Client: The target is somatic embryogenesis receptor kinase 1 from Pentapetalae, perhaps just one domain of it. The binder is a nanobody of 120 residues.
Target sequence: MGSLSRLILSHNPLGGKIPESLGKLGNLFALELQGNGLSGEIPKEPTEAKNLGIVKLSENGLSGEIPEGILNLENLKEFDVSRNELSGKIPRYKIKLSASSFAGNPGLCGDPLAPCNN
Starting binder sequence: QVQLQESGGGLVQAGGSLRLSCAASGSTSNLYIMGWYRQAPGKEREQVAGIFLGTPYNYADSVKGRFTISRDNDTVYLQMNSLKPEDTAVYYCAAARILSDSDSDNPLYWGQGTQVTVSS

Backbone model:
């Protein structure tokens, strides 16, 4: 069970929140849950999945802020949270990401999106 | 490749209990996600509870403290206690088989549904 490296389950009506137990998968490299009607916040505390390189969570109803720890994972190379209900300032990040990775979140602001009003 | 068969639905008086079962068959290795969903007439389908890597998660607020999801091998259960008329719905079992060594997308498999009717 702990050897799971790719969790790719897109465009299904999975619903609910992202399970926090995903953060305990130390070998997880790819998490692709786009288009699942997910809600709630992206988990920030159980980031034991230090090898994550691909995070695709677009086309859900995710809310709250983007955790800085996920954007600064050492092996991160693909990140897409577009078309959600995320809010707040986009944390600083090291990799090259375009506005399309964050687009469609009316509450998000800061580079590469429009500046925050506050 | 995965077939899901629900059982245990029926008619019950308010305050009563039912236990739903869902047996998975076919290619059942790596069923990492299983769960129960329900759809009442005229409403959108909602997740009742899920179980991921053996750990229950995402109980709907309306069922917390009354319903319990559990799993034994390839069978997932929903124990429903203190039933209310608002619990009347078709209950669906769902499962995902996750093939970790592939870039292929994985489908969510669904059962045919079992009717639960709670009379007042």
């Amino acid at each position: 069970m702990g050897s799971l490296s790719r969790l790719i389950l897109s465009h299904n009506p999975l619903g609910g929140k992202i399970p926090e137990s995903l953060g305990k998968l130390g070998n997880l490299f790819a998490l692709e849950l786009q288009g699942n009607g997910l809600s709630g916040e992206i988990p920030k505390e159980p980031t034991e999945a230090k090898n994550l390189g691909i995070v695709k969570l677009s086309e859900n109803g995710l809310s709250g802020e983007i955790p800085e720890g996920i954007l600064n994972l050492e092996n991160l190379k693909e990140f897409d949270v577009s078309r959600n209900e995320l809010s707040g300032k986009i944390p600083r990040y090291k990799i090259k990401l375009s506005a399309s990775s964050f687009a469609g979140n009316p509450g998000l602001c800061g580079d590469p999106l429009a500046p925050c009003n506050n | 490749q995965v077939q899901l068969q629900e059982s245990g639905g029926g008619l019950v008086q308010a305050g009563g209990s039912l236990r739903l079962s869902c047996a998975a068959s076919g290619s059942t290795s790596n069923l990492y996600i299983m769960g129960w969903y329900r759809q009442a007439p005229g409403k959108e389908r909602e997740q009742v509870a899920g179980i991921f890597l053996g750990t229950p998660y995402n109980y709907a607020d309306s069922v917390k403290g009354r319903f319990t999801i559990s799993r034994d091998n390839d069978t997932v259960y929903l124990q429903m206690n203190s039933l209310k008329p608002e619990d009347t719905a078709v209950y669906y079992c769902a499962a995902a088989r996750i093939l970790s060594d592939s870039d292929s997308d994985n489908p969510l498999y669904w059962g045919q549904g079992t009717q639960v009717t709670v009379s007042s």
What should I know about the target before we discuss mutations?

Consultant: It is a plant receptor kinase, and this stretch is rich in leucine. Everything said here about structure or binding comes from computer prediction, not from experiment. Residues are numbered along each chain as shown.

Client: And the site?

Consultant: On the target, it runs along the strand S5, R6, L7 and I8, through the loop from L9 to K17, and on to P19, S21, L22, L25, L28 and F29. Much of it is greasy, with R6 and K17 supplying positive charge. The starting binder meets it mainly through CDR2 and CDR3, with help from CDR1 and the framework residues Y37 and W110.

Client: F52M/D105S: keep or toss, binding-wise? In CDR2, F52 packs on the target's L7, P19, S21, L22 and L25. In CDR3, D105 packs on I8 and S10, and its side chain hydrogen-bonds to S10, backbone included.

Consultant: Toss; binding is predicted to worsen. The model settles on no reliable pose, so there are no new contacts to read. Serine lacks aspartate's charge and may not replace its hydrogen bonds, but the two mutations aren't separated. The parent stays as it was.

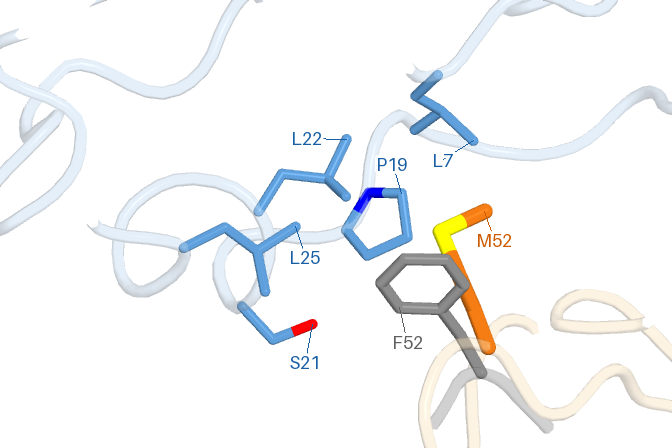
Close-up of F52M, with the old side chain in gray, the new one in orange and the target's L7, P19, S21, L22 and L25 in blue. Dashes in these pictures mark polar contacts in a single prediction; only those that persist from model to model count as bonds in the text.

Client: Could Y57I/N58Q/S104Y/D105Y boost binding? Y57 packs on the target's P19. N58, also in CDR2, packs on G16 and K17 and hydrogen-bonds to K17's backbone. In CDR3, S104 only grazes I8, and D105 has the I8 and S10 contacts just described.

Consultant: No, it likely reduces binding. Again the predicted pose can't be trusted. Like serine, tyrosine lacks the charge of D105, which may matter, but with four mutations at once the cause stays open. The parent is unchanged.

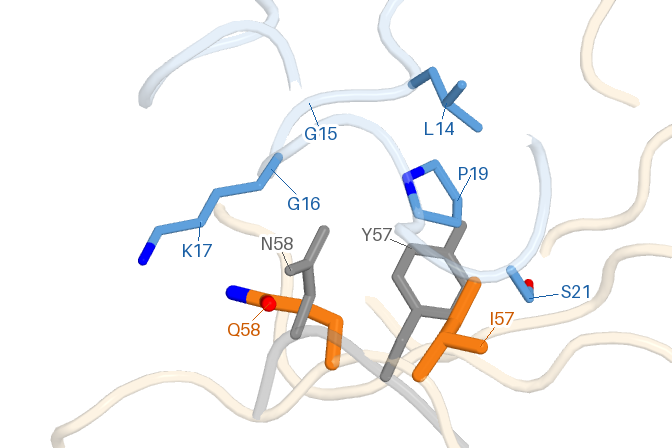
Close-up of Y57I and N58Q, laid onto the parent's pose, with the target's L14, G15, G16, K17, P19 and S21.

Client: Does Y32P render the binder less effective? Y32 sits in CDR1 and packs on the target's M1 and L4.

Consultant: Yes, less effective, by prediction. This mutation stands alone, so the loss is its own. No dependable pose emerges; proline's rigid ring may disturb the loop. Y32 stays in the parent.

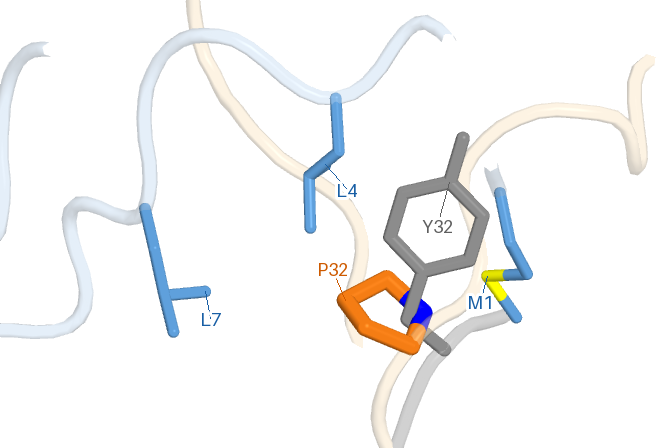
Close-up of Y32P with the target's M1, L4 and L7.

Client: Can you tell me whether binding gets worse or better with I98R/P107R? Both are in CDR3. I98 packs on the target's L4 and L7, while P107 lightly touches L9 and N12.

Consultant: Worse, most likely. The model can't place this variant with confidence. Two added positive charges probably sit poorly beside leucines and near the target's own R6, though the pair can't be split. Neither is carried forward.

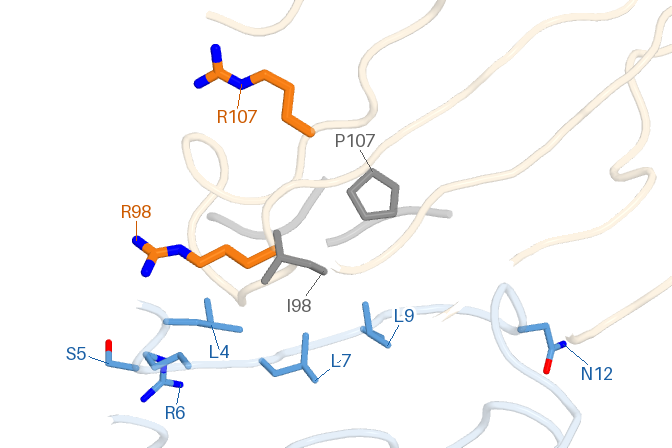
Close-up of I98R and P107R with the target's L4, S5, R6, L7, L9 and N12.

Client: P107L by itself: keep or toss? The old proline has just that light contact with the target's L9 and N12.

Consultant: Toss; predicted binding worsens. Here the change at 107 is isolated, but the pose is unreliable, and the proline's slight contacts don't explain the loss. The parent keeps P107.

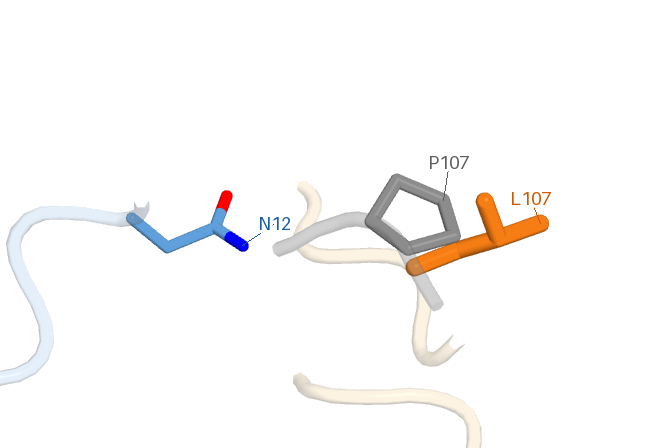
Close-up of P107L, laid onto the parent's pose, with the target's N12.

Client: Could Y32K/L53G strengthen binding? Y32 packs on the target's M1 and L4, and L53, in CDR2, packs on M1 and L25.

Consultant: Yes, it likely boosts binding, and by a large margin. Both mutations enter the parent. Oddly, neither K32 nor G53 holds a steady contact with the target. Elsewhere, I33 now packs on L7 and L99 forms a backbone-to-backbone hydrogen bond with R6, while S100 loses its contacts with L4 and S5. These shifts don't account for so large a gain, and the two mutations aren't separated.

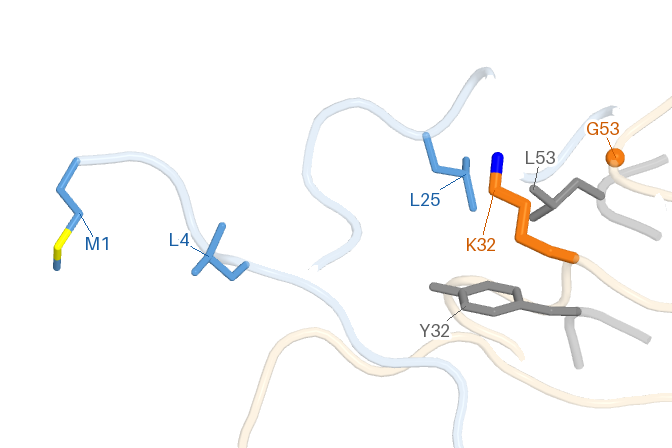
Close-up of Y32K and L53G with the target's M1, L4 and L25.

Client: Does L108H make the binder less effective? L108, in CDR3, packs on the target's N12, P13 and L14.

Consultant: Yes, far less effective, by prediction, and this single mutation carries the blame. No firm pose is found. Histidine is more polar than leucine, so it probably suits the P13 and L14 surface less well. L108 stays.

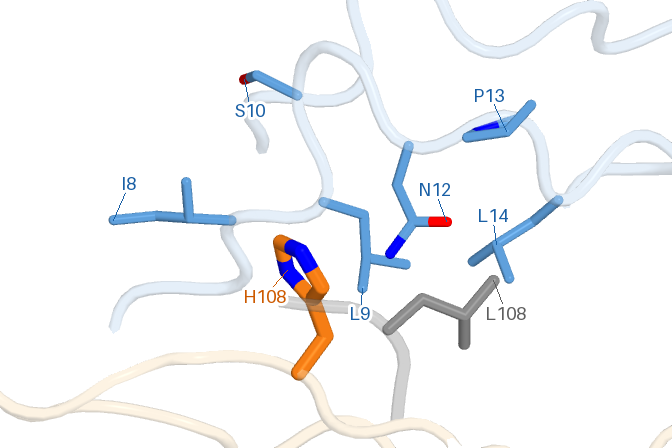
Close-up of L108H with the target's I8, L9, S10, N12, P13 and L14.

Client: Worse or better with F52L/I98W/S102V/D103Y? F52 now packs on the target's P19, S21, L22 and L25, and I98 on L7. S102 brushes R6, and D103 brushes R6 and I8.

Consultant: Much worse, most likely. The computed pose is too uncertain to give contacts. Tryptophan is far bulkier than isoleucine and may not fit beside L7, but nothing isolates it from the other three. The parent stands.

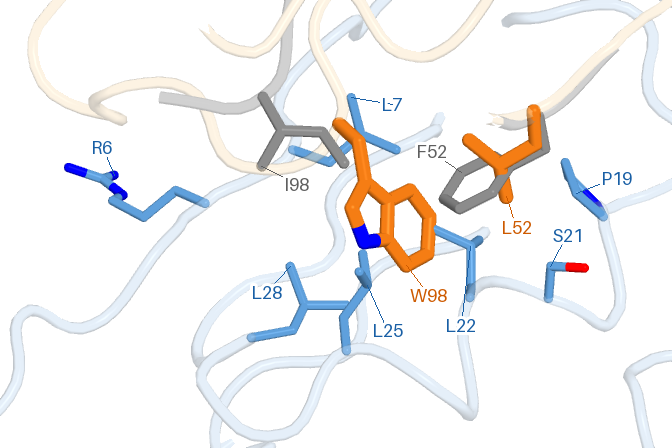
Close-up of F52L and I98W, laid onto the parent's pose, with the target's R6, L7, P19, S21, L22, L25 and L28.

Client: A96F/S102D: keep or toss? A96, in CDR3, packs on the target's L9, and S102 has only its faint contact with R6.

Consultant: Toss; binding is predicted to worsen greatly. The model again commits to no pose. A phenyl ring is much larger than alanine's methyl group and may crowd L9, though S102D could share the blame. Both old residues remain.

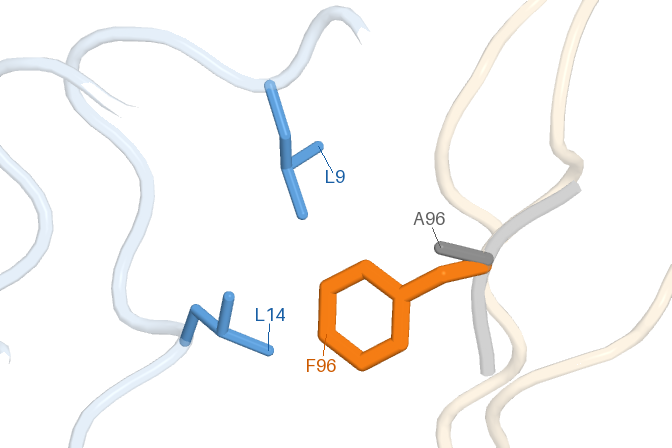
Close-up of A96F with the target's L9 and L14.

Client: Could D101L/P107G improve binding? D101, in CDR3, touches the target's L4 and R6 only lightly, and P107 now has a slight contact with L9.

Consultant: Yes, it likely boosts binding, and both mutations join the parent. L101 packs on L4, S5, R6 and F29, and its backbone hydrogen-bonds to R6. G107 pairs backbone to backbone with I8, a bond N106 gives up as its side chain turns to the backbone of S10. Greasy leucine probably suits L4 and F29 better than charged aspartate does, but the pair is untested apart.

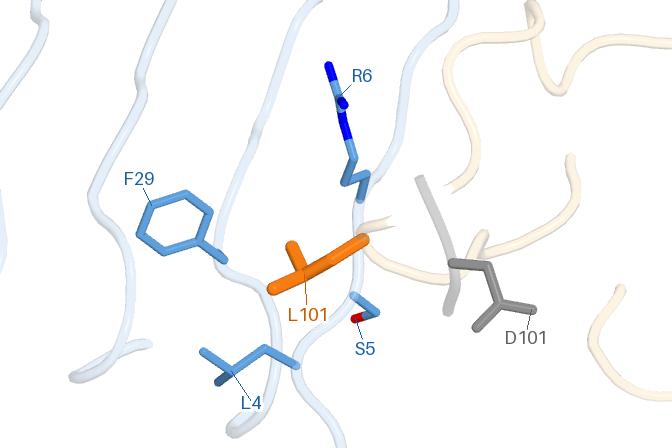
Close-up of D101L with the target's L4, S5, R6 and F29.

Client: Does S104Y, now alone, render the binder less effective? S104 barely meets the target's R6 and I8.

Consultant: No, more effective, by prediction, and the credit is its own. Y104 joins the parent. It packs on R6 and hydrogen-bonds to it, probably because tyrosine offers a broad ring and a hydroxyl where serine is small. The same mutation sat in a losing group earlier, so its companions or the older parent may have mattered there.

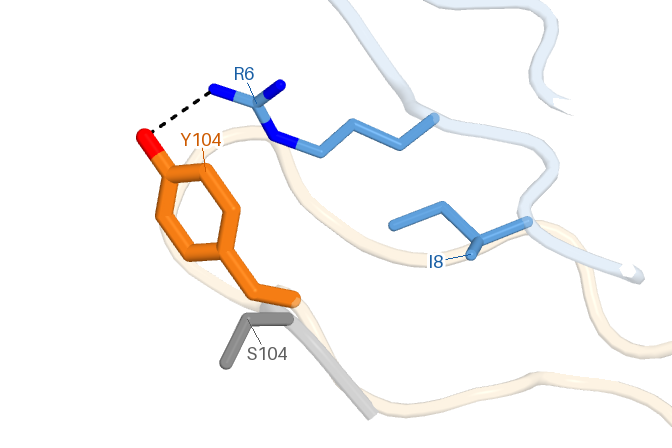
Close-up of S104Y with the target's R6 and I8.

Client: Worse or better with L101F/N106G? L101 packs on the target's L4, R6 and F29, with backbone hydrogen bonds to L4 and R6. N106, in CDR3, packs on L9, and its side chain bonds to N12 and to the backbone of S10.

Consultant: Much worse, most likely. F101 keeps the packing but loses both backbone bonds. G106 has no steady contact, and Y104 lets go of R6. Glycine has no side chain to replace asparagine's bonds, a likely part of the cost, though the mutations came together. The parent is unchanged.

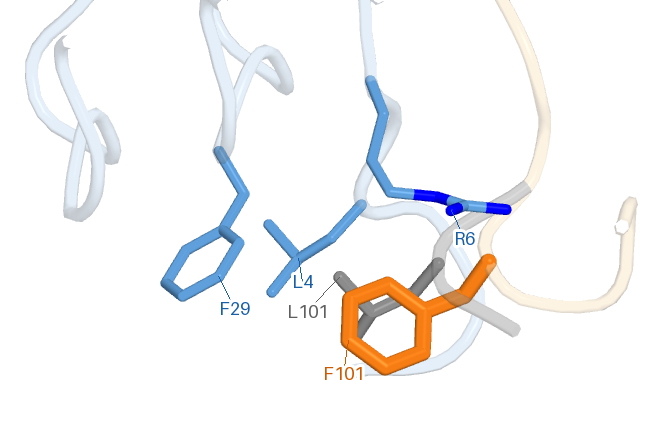
Close-up of L101F with the target's L4, R6 and F29.

Client: N58Y/Y104W: keep or toss? N58 packs on the target's K17 and hydrogen-bonds to its backbone; Y104 packs on R6 and bonds to it.

Consultant: Toss; predicted binding worsens sharply. Y58 packs on G16 and K17 but loses the hydrogen bond, and W104 has no lasting contact. Tryptophan lacks tyrosine's hydroxyl, which may explain part of the loss; the two aren't separated. N58 and Y104 stay.

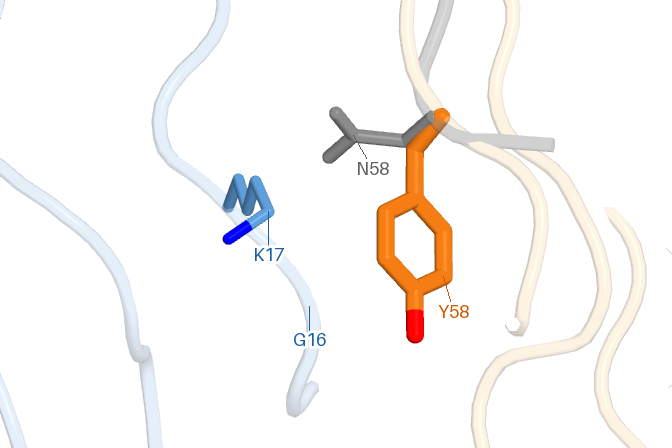
Close-up of N58Y with the target's G16 and K17.

Client: Could I33M/L99S/L101D/L108K help? I33, in CDR1, grazes the target's L7 and L22. L99, in CDR3, bonds backbone to backbone with R6. L101 has its L4, R6 and F29 contacts, and L108 packs on L9, N12 and L14.

Consultant: No, it likely reduces binding severely. No credible pose comes out. Swapping three leucines for polar or charged residues probably costs greasy contact, but the four mutations can't be ranked. None is kept.

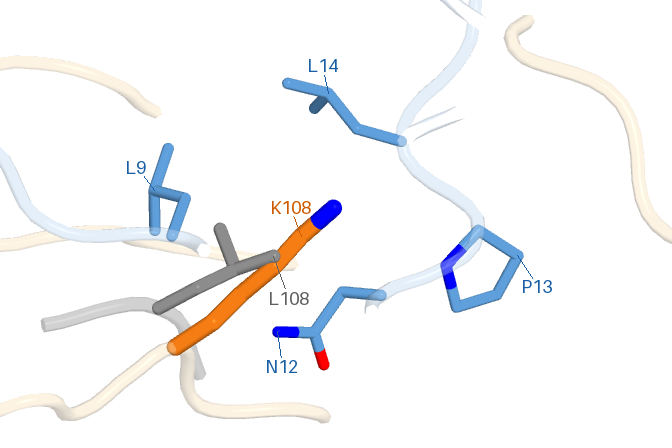
Close-up of L108K with the target's L9, N12, P13 and L14.

Client: Does L99Q/D103F weaken the binder? L99 has that backbone bond to the target's R6, and D103 lightly touches R6 and I8.

Consultant: Yes, less effective, by prediction. Yet Q99 keeps the backbone bond and F103 touches the same residues just as lightly. F52 even regains packing on P19. The contacts don't explain this loss. The parent holds.

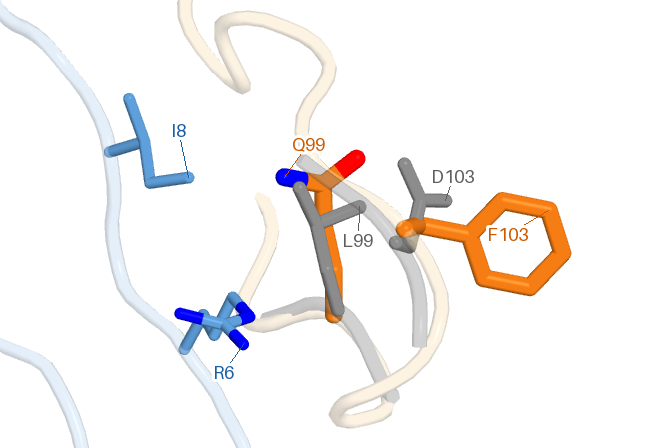
Close-up of L99Q and D103F with the target's R6 and I8.

Client: Worse or better with Y57W/N58Q/L101D/N106F? Y57 packs on the target's P19, and N58 packs on K17 and bonds to its backbone. L101 covers L4, R6 and F29, and N106 packs on L9 and bonds to S10 and N12.

Consultant: Much worse, most likely. W57 keeps P19 and gains a bond to K17's backbone, but Q58 loses its own. D101 packs only on S3, F106 only on I8, and Y104 drops R6. Phenylalanine has no polar group to replace asparagine's bonds, one likely cost among several. The parent is unchanged.

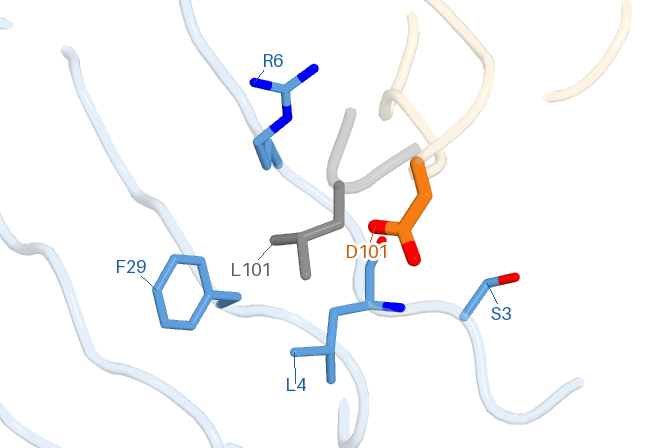
Close-up of L101D with the target's S3, L4, R6 and F29.

Client: F52V/R97K: keep or toss? F52 packs on the target's S21, L22 and L25, and R97, in CDR3, skims R6 and L7.

Consultant: Toss; binding is predicted to worsen. V52 packs only on P19, while K97 touches what R97 did. Valine is smaller than phenylalanine and probably covers less of the surface, though R97K isn't ruled out. F52 and R97 stay.

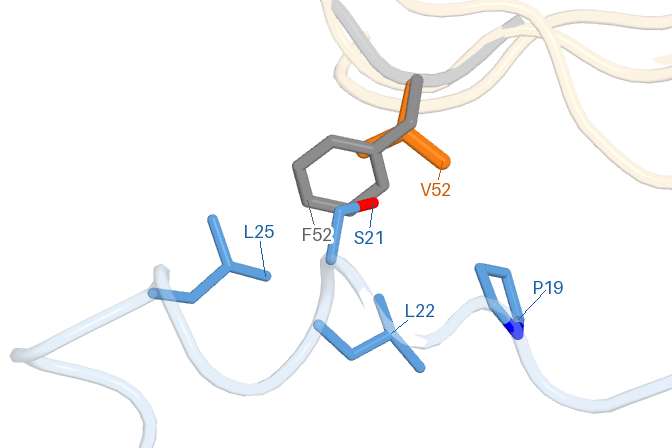
Close-up of F52V with the target's P19, S21, L22 and L25.

Client: Could L31I/F52M/I98V/L99V boost binding? L31, in CDR1, has no steady contact. F52 packs on the target's S21, L22 and L25, I98 on L25, and L99 has its backbone bond to R6.

Consultant: Yes, it likely boosts binding, and all four enter the parent. M52 packs on P19, S21, L22 and L25; V98 on S5, R6 and L7. V99 keeps the backbone bond and adds packing on R6, while I31 still touches nothing steadily. Methionine's long, nonpolar side chain probably suits the L22 and L25 patch, but no single mutation can claim the gain.

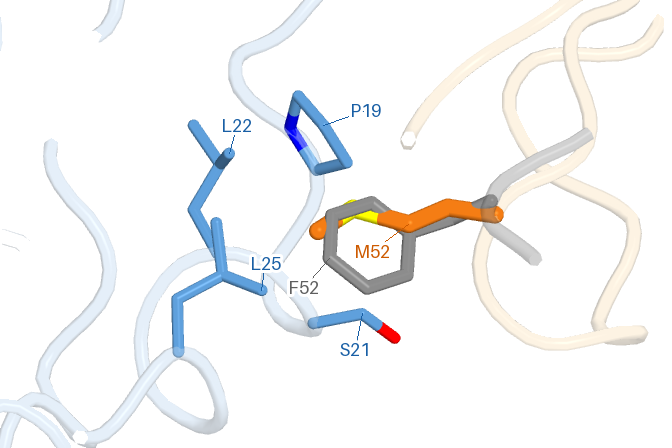
Close-up of F52M with the target's P19, S21, L22 and L25.

Client: Does V98L/V99R/Y104N/N106G make the binder less effective? V98 packs on the target's S5, R6 and L7, V99 packs on R6 and bonds to its backbone, Y104 packs on and bonds to R6, and N106 holds L9, S10 and N12.

Consultant: Yes, less effective, by prediction. L98 keeps S5 and L7, and R99 packs on R6 and I8 with its backbone bond intact. But N104 hardly reaches R6, G106 holds nothing, and the backbone bonds from L101 to R6 and G107 to I8 disappear. Asparagine is smaller than tyrosine and has no ring, which may weaken the hold on R6; the four aren't separated. None is carried forward.

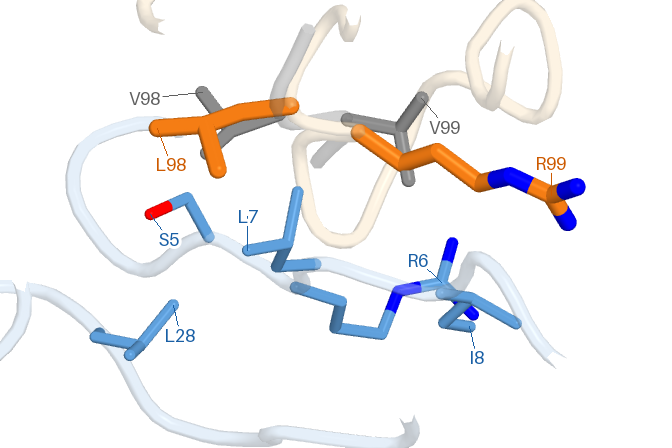
Close-up of V98L and V99R with the target's S5, R6, L7, I8 and L28.

Client: So which design is the overall best?

Consultant: The parent that came out of L31I/F52M/I98V/L99V. It also carries Y32K, L53G, D101L, P107G and S104Y, and is predicted to bind far better than the start.
Final binder sequence: QVQLQESGGGLVQAGGSLRLSCAASGSTSNIKIMGWYRQAPGKEREQVAGIMGGTPYNYADSVKGRFTISRDNDTVYLQMNSLKPEDTAVYYCAAARVVSLSDYDNGLYWGQGTQVTVSS

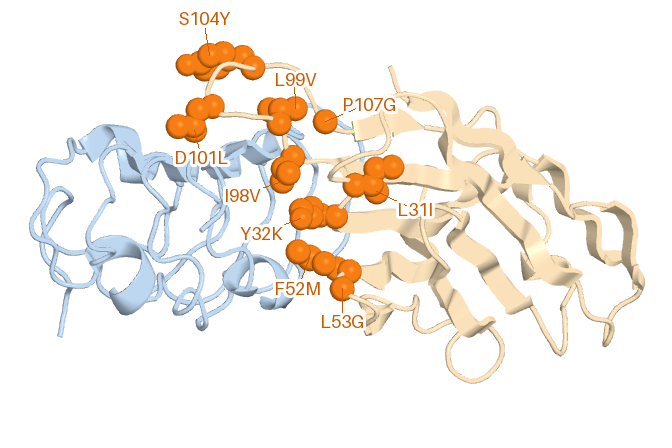
The whole final complex, with the target in pale blue, the binder in pale orange and the side chains that differ from the start as orange spheres.

Client: What does this target want from a binder?

Consultant: The predictions favor a greasy CDR3 with a few well-placed polar groups. L101 should stay leucine, against the target's L4 and F29; aspartate and phenylalanine there appear only in losing groups. L108 should also stay leucine, on N12 and L14, since histidine alone is predicted to be very costly. Small, nonpolar valines at 98 and 99 sit well beside L7 and R6, though they arrived together.

Client: And the polar positions?

Consultant: Y104 is the clearest lesson: tyrosine alone improves predicted binding by engaging R6. N58 and N106 should keep their asparagines, whose side chains bond to the backbones of K17 and S10. Every replacement tried lost those bonds or gave no reliable pose, always in company. D105 is also best left alone, with the same doubt.

Client: What about CDR2, CDR1 and the turn at 107?

Consultant: Position 52 wants a large, nonpolar side chain over P19, S21, L22 and L25. Methionine serves in the final design, but it also appeared in a losing pair, so context matters. Keep Y57 on P19. K32 with G53 is favored as a pair, for reasons the contacts leave unclear. G107 came in with L101 and pairs with I8's backbone, whereas leucine at 107 alone hurt the earlier parent.

Client: And what should I avoid?

Consultant: Avoid charge at 98, 101 and 108, where the target is mostly greasy, and proline at 32. Be wary of bulk at 96 and 98, though those warnings come from grouped mutations. All of this is what the models favor; whether any of these designs really binds is unknown.